# Mutational analysis of a minibinder against a fungal G3BP-like protein

Target, a putative G3BP-like protein from fungi: MADTHASLEMISWTFVQEYYSFLNKDPARLHRFYTKKSSFLHGHEGEMASLCVGQQEIHDKITKLDFRDCKVMVSNVDCQASANNGIVIMVLGEMSNNGGPSQKFVQTFFLAEQPKGYYVLNDIFRFLNEESDSEASESDEIP

Starting binder, 80 residues: DDDDDDYDFNLDSVDEVDRARREAIEKLERGEPSVDFALRFPFRDGDDDEAFITVFRLLPRGPGSGQYRLIVLSSELERR

In silico complex, binder last:
């Protein structure tokens, strides 16, 4: 499918733009990017986060995250060719959910090849801690 | 494994997305402070063919870096 870095970059940016478009408008459909074999992890830096496996667990988790008009700024997209024509993609960015404060994140995808495109086999997401935020008690993240 | 319902990402849009991104980069290199552009992302909803129209904003990350930031400004379901 893609056999050069330029081709991988085109595919990766397209995926990233499409994925975050769905996140913005229709997060209830995001689970459709994944399969029954896919793994999904979503949490904050330093948090114990549970691994979700398969479309249903991933759908349930995404639903609990309650994305509403989630605005995303992408500041880096890095990609590498990987096993079996797969693509590793790392995204650095910020997102603001439901009009809330902007939060920095890192998200790593592994896209596995399928007959008409790709699906997400692995997805690892972490919100990153803010250096200027000394108000950890307001967030109640660590008792 | 016979679950084709997870087929929301395909390669149909790659050329259009790449062209739009390259055109936006050219405008930034000519001095525009940011560039807004729209893209259509088709998908299936049951038997229906649907699409989102998403508006993006591209901005330079820093002077001379050759890197850009991309903001997802809005997405709307295409109306028939």
């Amino acid at each position: 499918m893609a056999d050069t870095h330029a081709s991988l970059e085109m595919i990766s940016w397209t995926f990233v733009q499409e994925y975050y478009s769905f996140l913005n408008k229709d997060p209830a459909r995001l689970h459709r990017f994944y399969t029954k074999k896919s793994s999904f992890l979503h949490g904050h830096e330093g948090e114990m986060a549970s691994l979700c496996v398969g479309q249903q667990e991933i759908h349930d988790k995404i639903t609990k995250l309650d994305f509403r008009d989630c605005k995303v700024m992408v500041s880096n997209v890095d990609c590498q060719a990987s096993a079996n024509n797969g693509i590793v993609i790392m995204v650095l960015g910020e997102m603001s959910n439901n009009g809330g404060p902007s939060q920095k994140f890192v998200q790593t995808f592994f896209l596995a090849e399928q007959p008409k495109g790709y699906y997400v086999l692995n997805d690892i997401f972490r919100f990153l801690n803010e250096e200027s935020d000394s108000e950890a008690s307001e967030s109640d993240e660590i008792p | 494994d016979d679950d084709d319902d997870d087929y929301d990402f395909n390669l149909d849009s790659v050329d259009e997305v790449d062209r739009a991104r390259r055109e936006a980069i050219e405008k930034l290199e000519r001095g525009e402070p940011s560039v807004d552009f729209a893209l259509r992302f088709p998908f299936r909803d049951g038997d229906d063919d649907e699409a989102f129209i998403t508006v993006f904003r591209l901005l330079p990350r820093g002077p001379g870096s050759g890197q850009y930031r991309l903001i997802v400004l809005s997405s709307e379901l295409e109306r028939r």

The site spans a helical face of the target from E9 to F33, a strand from K71 to N76, and the segment from Q114 to Y119. The binder covers it with its N-terminal loop, first helix and sheet, pairing its third strand with the target strand. All structures and binding effects are predicted from modelled interfaces, and none is measured.

Each variant is built on the running best, initially the starting binder. Mutations always refer to the binder and are carried forward only where stated.

## F52H

F52H replaces a second-strand phenylalanine lying against target F22, K25 and D26. It may render the binder more potent at binding the target, and it is carried forward. H52 keeps these neighbors and hydrogen-bonds to target D26, suggesting that a polar ring suits this partly charged patch. Binder E50 also gains a salt bridge with target R29.

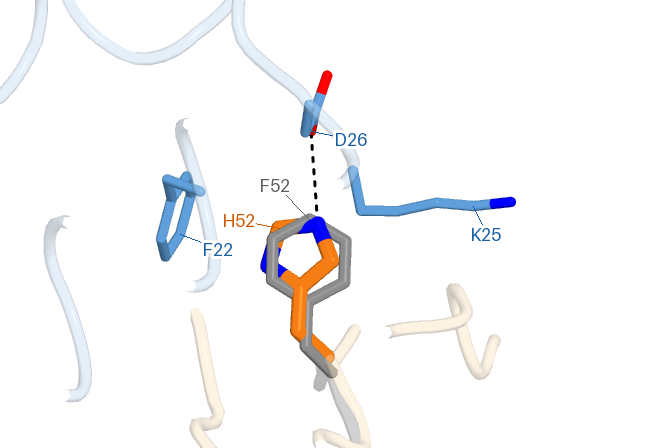
F52H beside target F22, K25 and D26, with the old side chain gray, the new one orange and target residues blue. The close-ups each come from a single predicted structure, whose polar contacts are dashed; the discussion ignores those that don't recur across predictions.

## R21N, F43W, F56D, V72Q

Binder R21 contacts target W13, F43 meets target F22 and R29, F56 meets target Q17, and V72 pairs with the target's own V72. Together, R21N, F43W, F56D and V72Q are expected to lower affinity sharply. The binder cannot be placed reliably, so contacts offer no explanation.

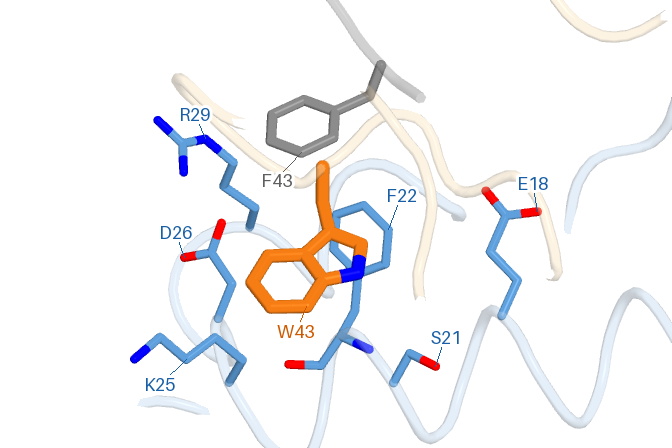
F43W, laid onto the earlier pose, near target F22 and R29.

## Y7A

Y7A removes a loop ring resting on target F22, R32 and F33. The predicted outcome for binding is a decline. A7 contacts target Y119 instead, and the backbone bond to target R32 passes to binder D8. Alanine probably cannot replace the ring's packing.

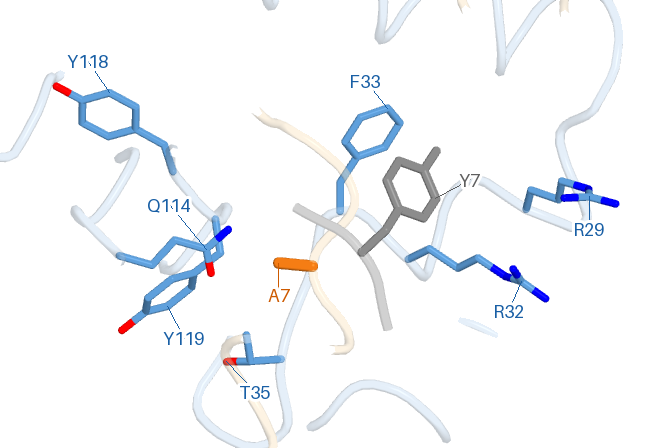
Y7A near target R32, F33 and Y119.

## Y7M, D8L, D18A, R69K

Y7M alters the same ring, while D8L, D18A and R69K alter contacts with target Q114, M10 and the M73/S75 pair, respectively. The set may make the binder less potent. The loop residues trade partners: M7 meets target Q114 and G117, and L8 meets target F22, R32 and F33. The other two keep their neighbors, and no single cause is isolated.

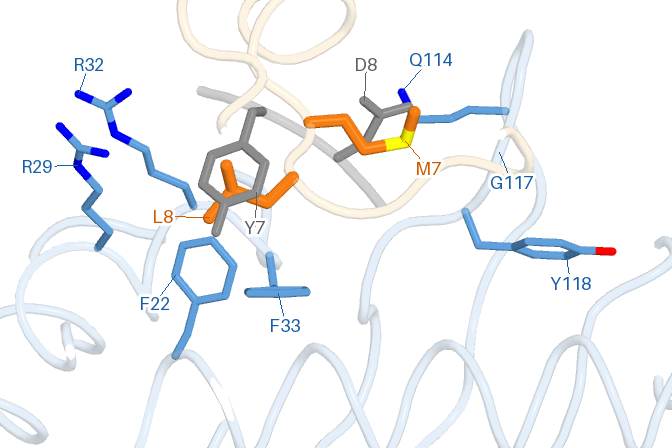
Y7M and D8L near target F22, R32, F33 and Q114.

## R21W, F41Y, R61Q, L77G

Binder R21 rests on target W13, and F41 on target Q17, E18 and S21. R61 hydrogen-bonds to target S75 and N76, while L77 grazes target K25. R21W, F41Y, R61Q and L77G are expected to lower affinity greatly. No dependable pose emerges to show why.

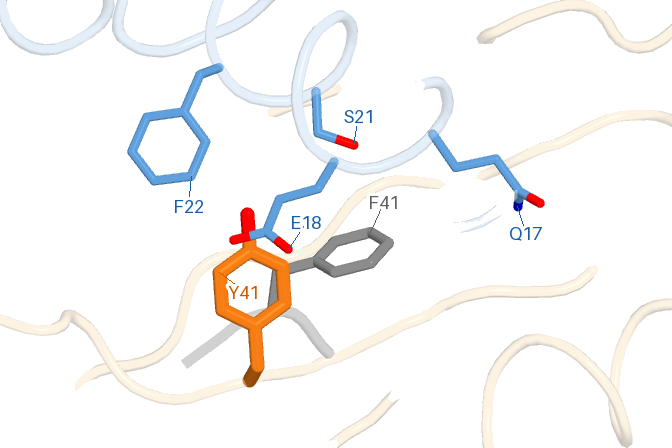
F41Y, laid onto the earlier pose, near target Q17, E18 and S21.

## F37W, R69H, L70Q, S75Q

F37W alters a marginal contact with target Q17. In the third strand, R69H affects packing with target M73 and S75, L70Q with target W13 and Q17, and S75Q with target K25. The predicted outcome is a steep decline, with the binding mode uncertain. Losing a nonpolar partner for target W13 is one possible cause.

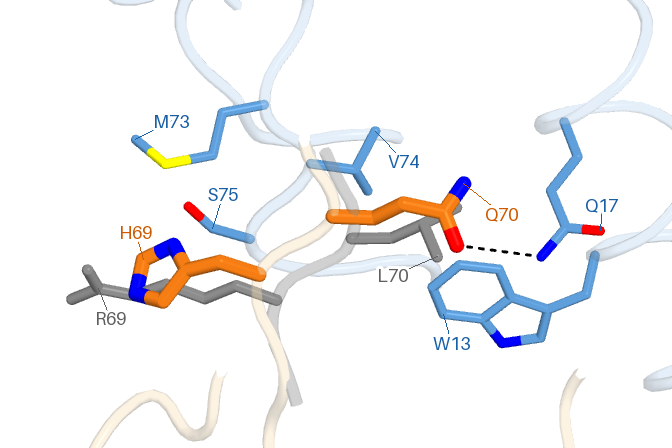
L70Q and R69H near target W13, Q17, M73 and S75.

## D1N, D8G, R61Q, I71W

Binder D1 has no stable contact, D8 hydrogen-bonds to target Q114, R61 bonds to target S75 and N76, and I71 lies against target M73. D1N, D8G, R61Q and I71W may render the binder more potent, and all are carried forward.

G8 takes over the backbone bond to target R32, while binder Y7 leaves target F22 and F33 for Q55 and Q114. Q61 keeps only the bond to target S75, and W71 stays on target M73. Glycine's flexibility or tryptophan's larger surface could help, but neither is tested alone.

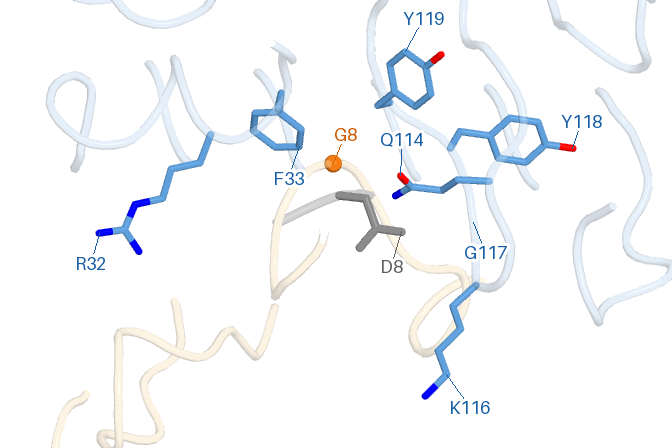
D8G near target R32, F33 and Q114.

## D18A

D18A shortens a helix residue lying against target M10. It is expected to lower affinity sharply. A18 still touches that methionine, so the contacts do not explain the loss, which exceeds that of the earlier combination containing D18A.

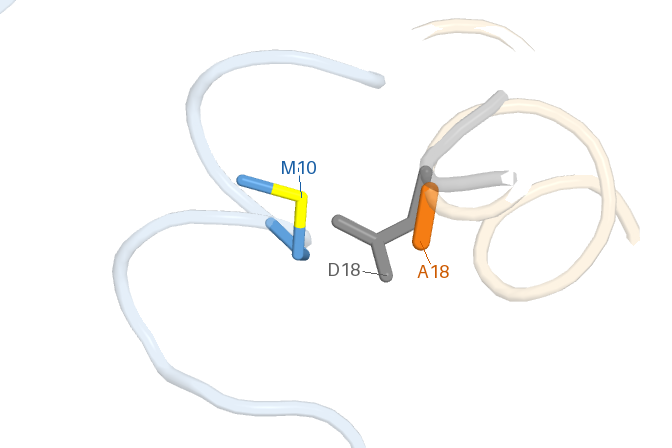
D18A beside target M10.

## Y7F, N10H, H52I, Q67L

Binder Y7 contacts target R32, Q55 and Q114, N10 grazes target K116 and G117, H52 bonds to target D26, and Q67 has no stable partner. With Y7F, N10H, H52I and Q67L, predicted binding is essentially unchanged, and the running best stands. Contacts with target Q55 and D26 disappear, while binder L11 gains a backbone bond to target K116. Gains and losses may cancel.

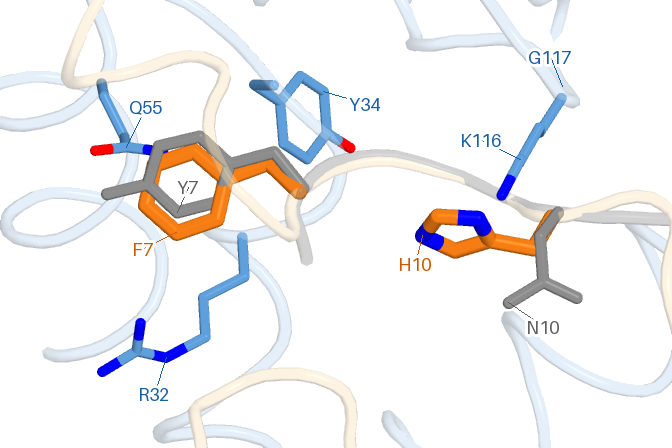
Y7F and N10H near target R32, Q55, K116 and G117.

## S74D

S74D adds a charge where serine only brushes target N24. It may leave the binder less potent than the running best. D74 lies close to target D69, making repulsion between the acids the likely reason.

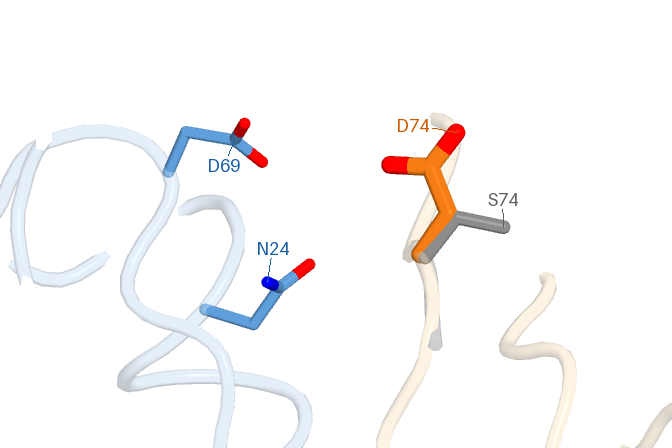
S74D near target N24 and D69.

## N10H, S13T, L77Y

N10H, S13T and L77Y alter light contacts with target K116/G117, T14 and K25/R29, respectively. They are expected to raise affinity and are carried forward. The new side chains remain peripheral, and binder E50 loses its salt bridge, but binder L11 gains a backbone bond to target K116. A better-seated loop may contribute, although that bond also appears in the neutral variant containing N10H.

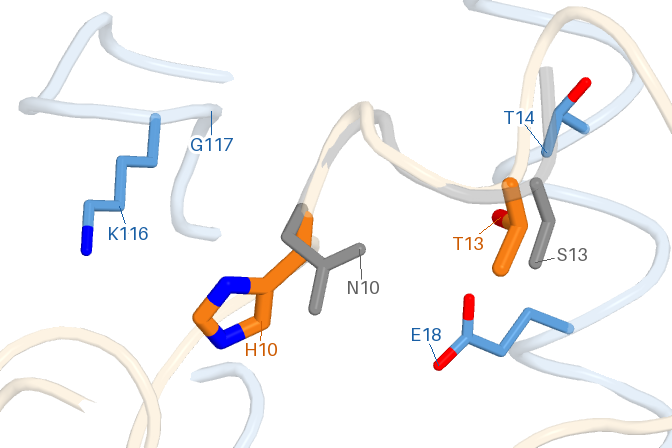
N10H and S13T near target T14, E18 and K116.

## D6G, D15I, R21E, F41M

Binder D6 has no stable contact, D15 grazes target M10, R21 forms a salt bridge with target E9, and F41 covers target Q17, E18 and S21. The predicted outcome of D6G, D15I, R21E and F41M is a large decline. E21 loses the bridge, and M41 no longer reaches target S21. Charge reversal and reduced packing plausibly both contribute.

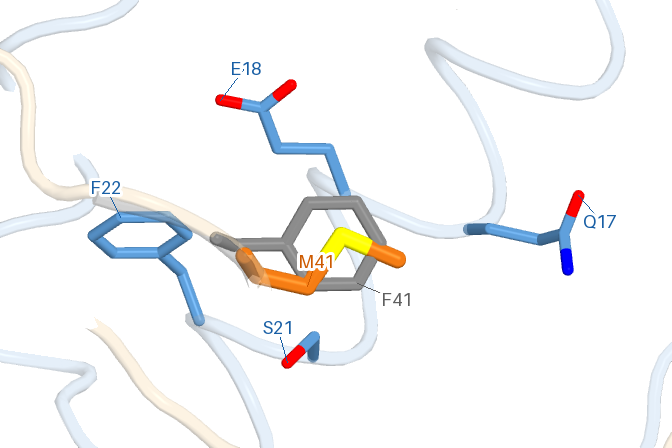
F41M near target Q17, E18 and S21.

## V14A, F37Y, F56L, Q61R

V14A trims a residue on target M10 and T14, F37Y and F56L alter neighbors of target Q17, and Q61R alters a partner of target S75. The set may render the binder less potent. Y37 and R61 add hydrogen bonds to target Q17 and N76, but A14 scarcely reaches its partners. Lost packing may outweigh the new bonds.

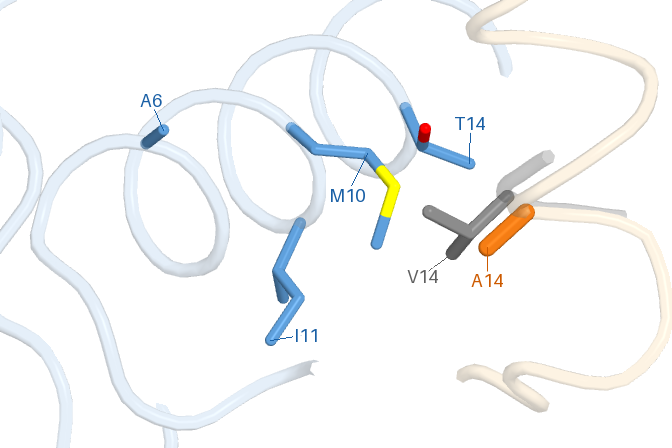
V14A near target M10 and T14.

## H10F, V14L, F56A, L73D

Binder H10 grazes target K116, V14 rests on target M10 and T14, F56 meets target Q17, and L73 brushes target N24 and K71. H10F, V14L, F56A and L73D are expected to lower affinity greatly. F10 and L14 add packing, but A56 loses contact, and D73 approaches target D69 while bridging to target K71. The missing ring and acid repulsion are plausible causes.

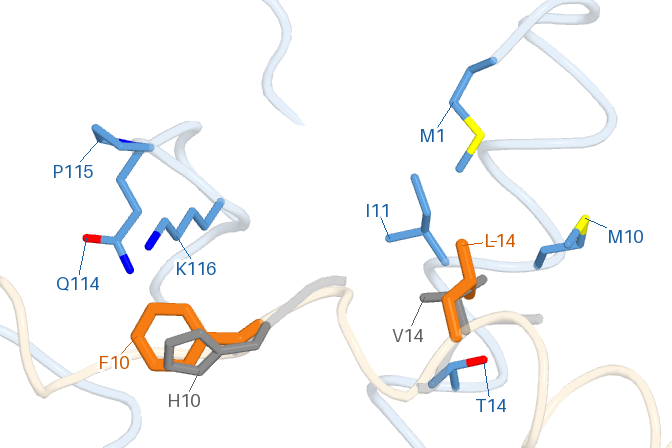
V14L and H10F near target M10, I11, T14 and K116.

## T13V, R21F, D45E

T13V alters a light contact with target T14 and E18, R21F a salt bridge to target E9, and D45E bridges to target R29 and R32. The predicted outcome is a decline. V13 and E45 keep their interactions, whereas F21 retains only target W13, which points to the lost charge pair as a possible cause.

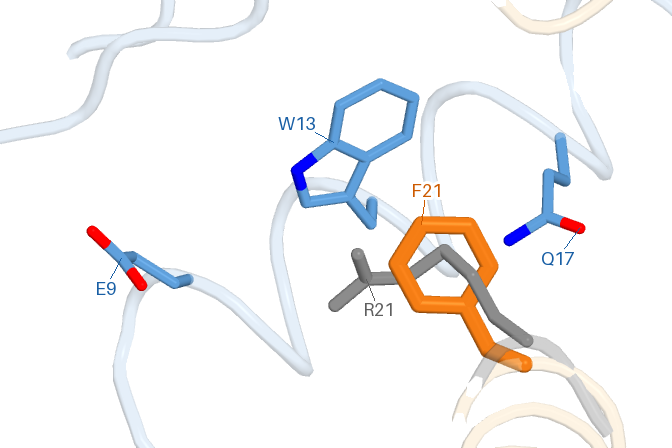
R21F near target E9 and W13.

## V14I, V17T, Q61H, R69V

Binder V14 and V17 both contact target T14, Q61 bonds to target S75, and R69 lies on target M73. V14I, V17T, Q61H and R69V may make the binder less potent. These contacts persist and I14 also reaches target I11, leaving the decline unexplained.

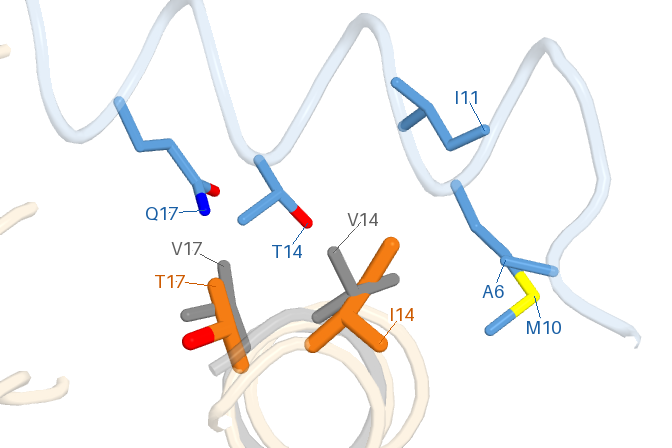
V14I and V17T near target M10, I11 and T14.

## T54N

T54N replaces a second-strand threonine that touches and hydrogen-bonds to target S21. It is expected to lower affinity. N54 bonds to target N24 instead, and binder H52 and V72 lose some packing. Threonine's short reach appears better matched to the target serine.

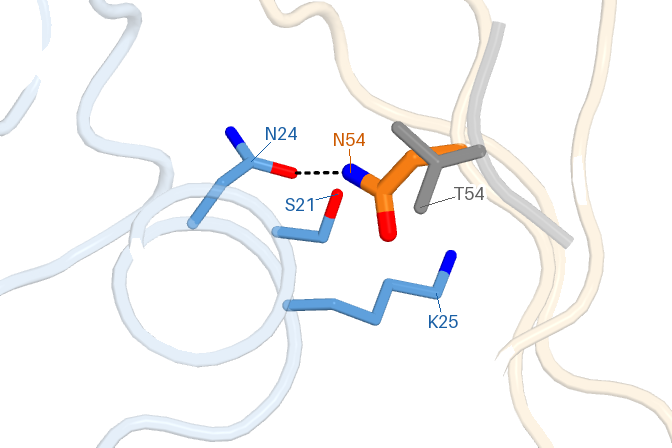
T54N near target S21, N24 and K25.

## Y7V, F9W, T54I

Binder Y7 lies on target R32, F9 sits among target T14, F15, E18, F33 and Y118, and T54 bonds to target S21. With Y7V, F9W and T54I, the predicted outcome is a large decline. W9 keeps its neighbors and adds contacts, but V7 shifts to target T35 and I54 loses the hydrogen bond. Both losses echo earlier single mutations, so the tryptophan need not be responsible.

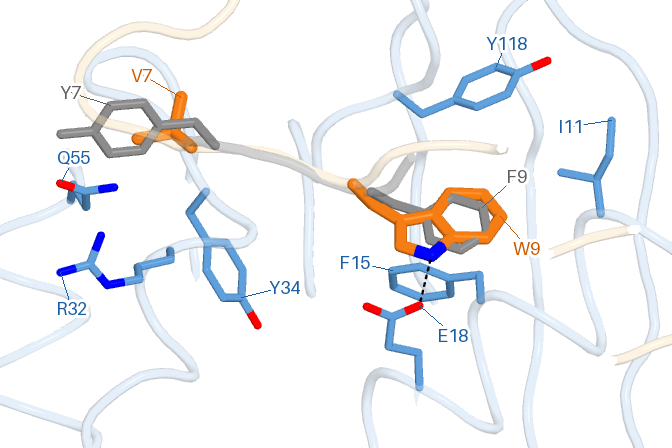
F9W and Y7V near target F15, E18, R32 and Y118.

## D45F, L73V, S75A

Binder D45 forms salt bridges with target R29 and R32, L73 grazes target N24 and K71, and S75 hydrogen-bonds to target N24. D45F, L73V and S75A may render the binder less potent. F45 merely rests on target R32, and A75 bonds only through its backbone. New salt bridges from binder E50 and E76 apparently do not compensate.

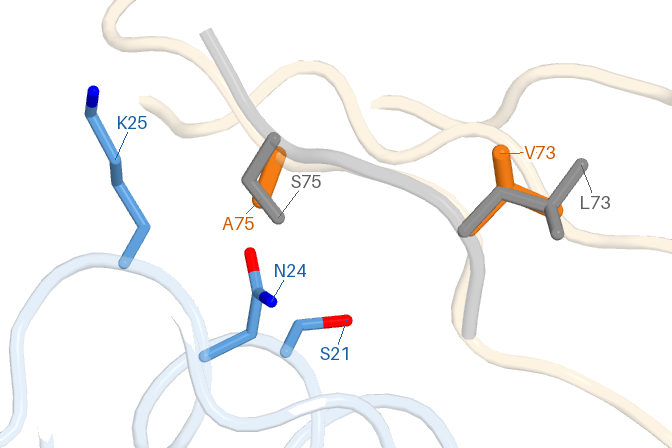
S75A and L73V near target S21, N24 and K25.

## The final design and what the target favors

The overall best carries D1N, D8G, N10H, S13T, F52H, R61Q, I71W and L77Y. It is predicted to bind far better than the starting binder, with a confidently modelled interface.

Final sequence: NDDDDDYGFHLDTVDEVDRARREAIEKLERGEPSVDFALRFPFRDGDDDEAHITVFRLLPQGPGSGQYRLWVLSSEYERR

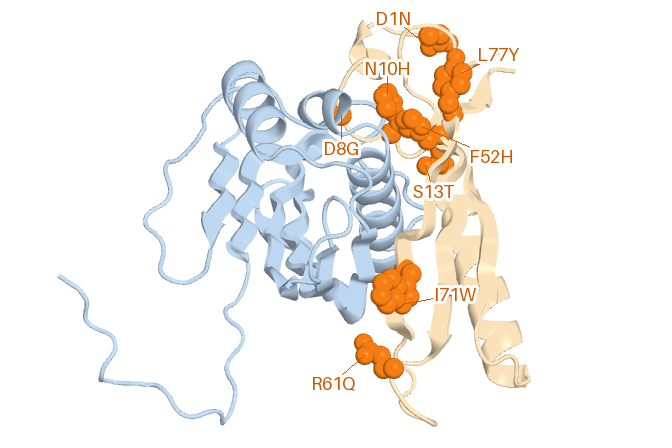
The final complex, with the target pale blue, the binder pale orange and side chains that differ from the start as orange spheres.

The predictions favor a nonpolar core, with binder F9 among target F15, F33 and Y118, and binder V14, F41, F43, F56 and L70 along the helical face. Backbone bonds join binder L70 and V72 to the target strand, and binder G8, F9 and L11 to target R32, Y118 and K116. Support for these positions comes from contacts and combined mutations.

Single mutations give firmer predictions for the binder: tyrosine over alanine at 7, aspartate over alanine at 18, histidine over phenylalanine at 52, and threonine over asparagine at 54. The combined variants also favor a positive residue at 21 facing target E9 and an acid at 45 facing target R29 and R32.

The predictions disfavor acids near target D69, as well as variants that shrink binder positions 7, 14 or 56 or remove the hydrogen bond to target S21. Extra contacts alone do not ensure better predicted binding.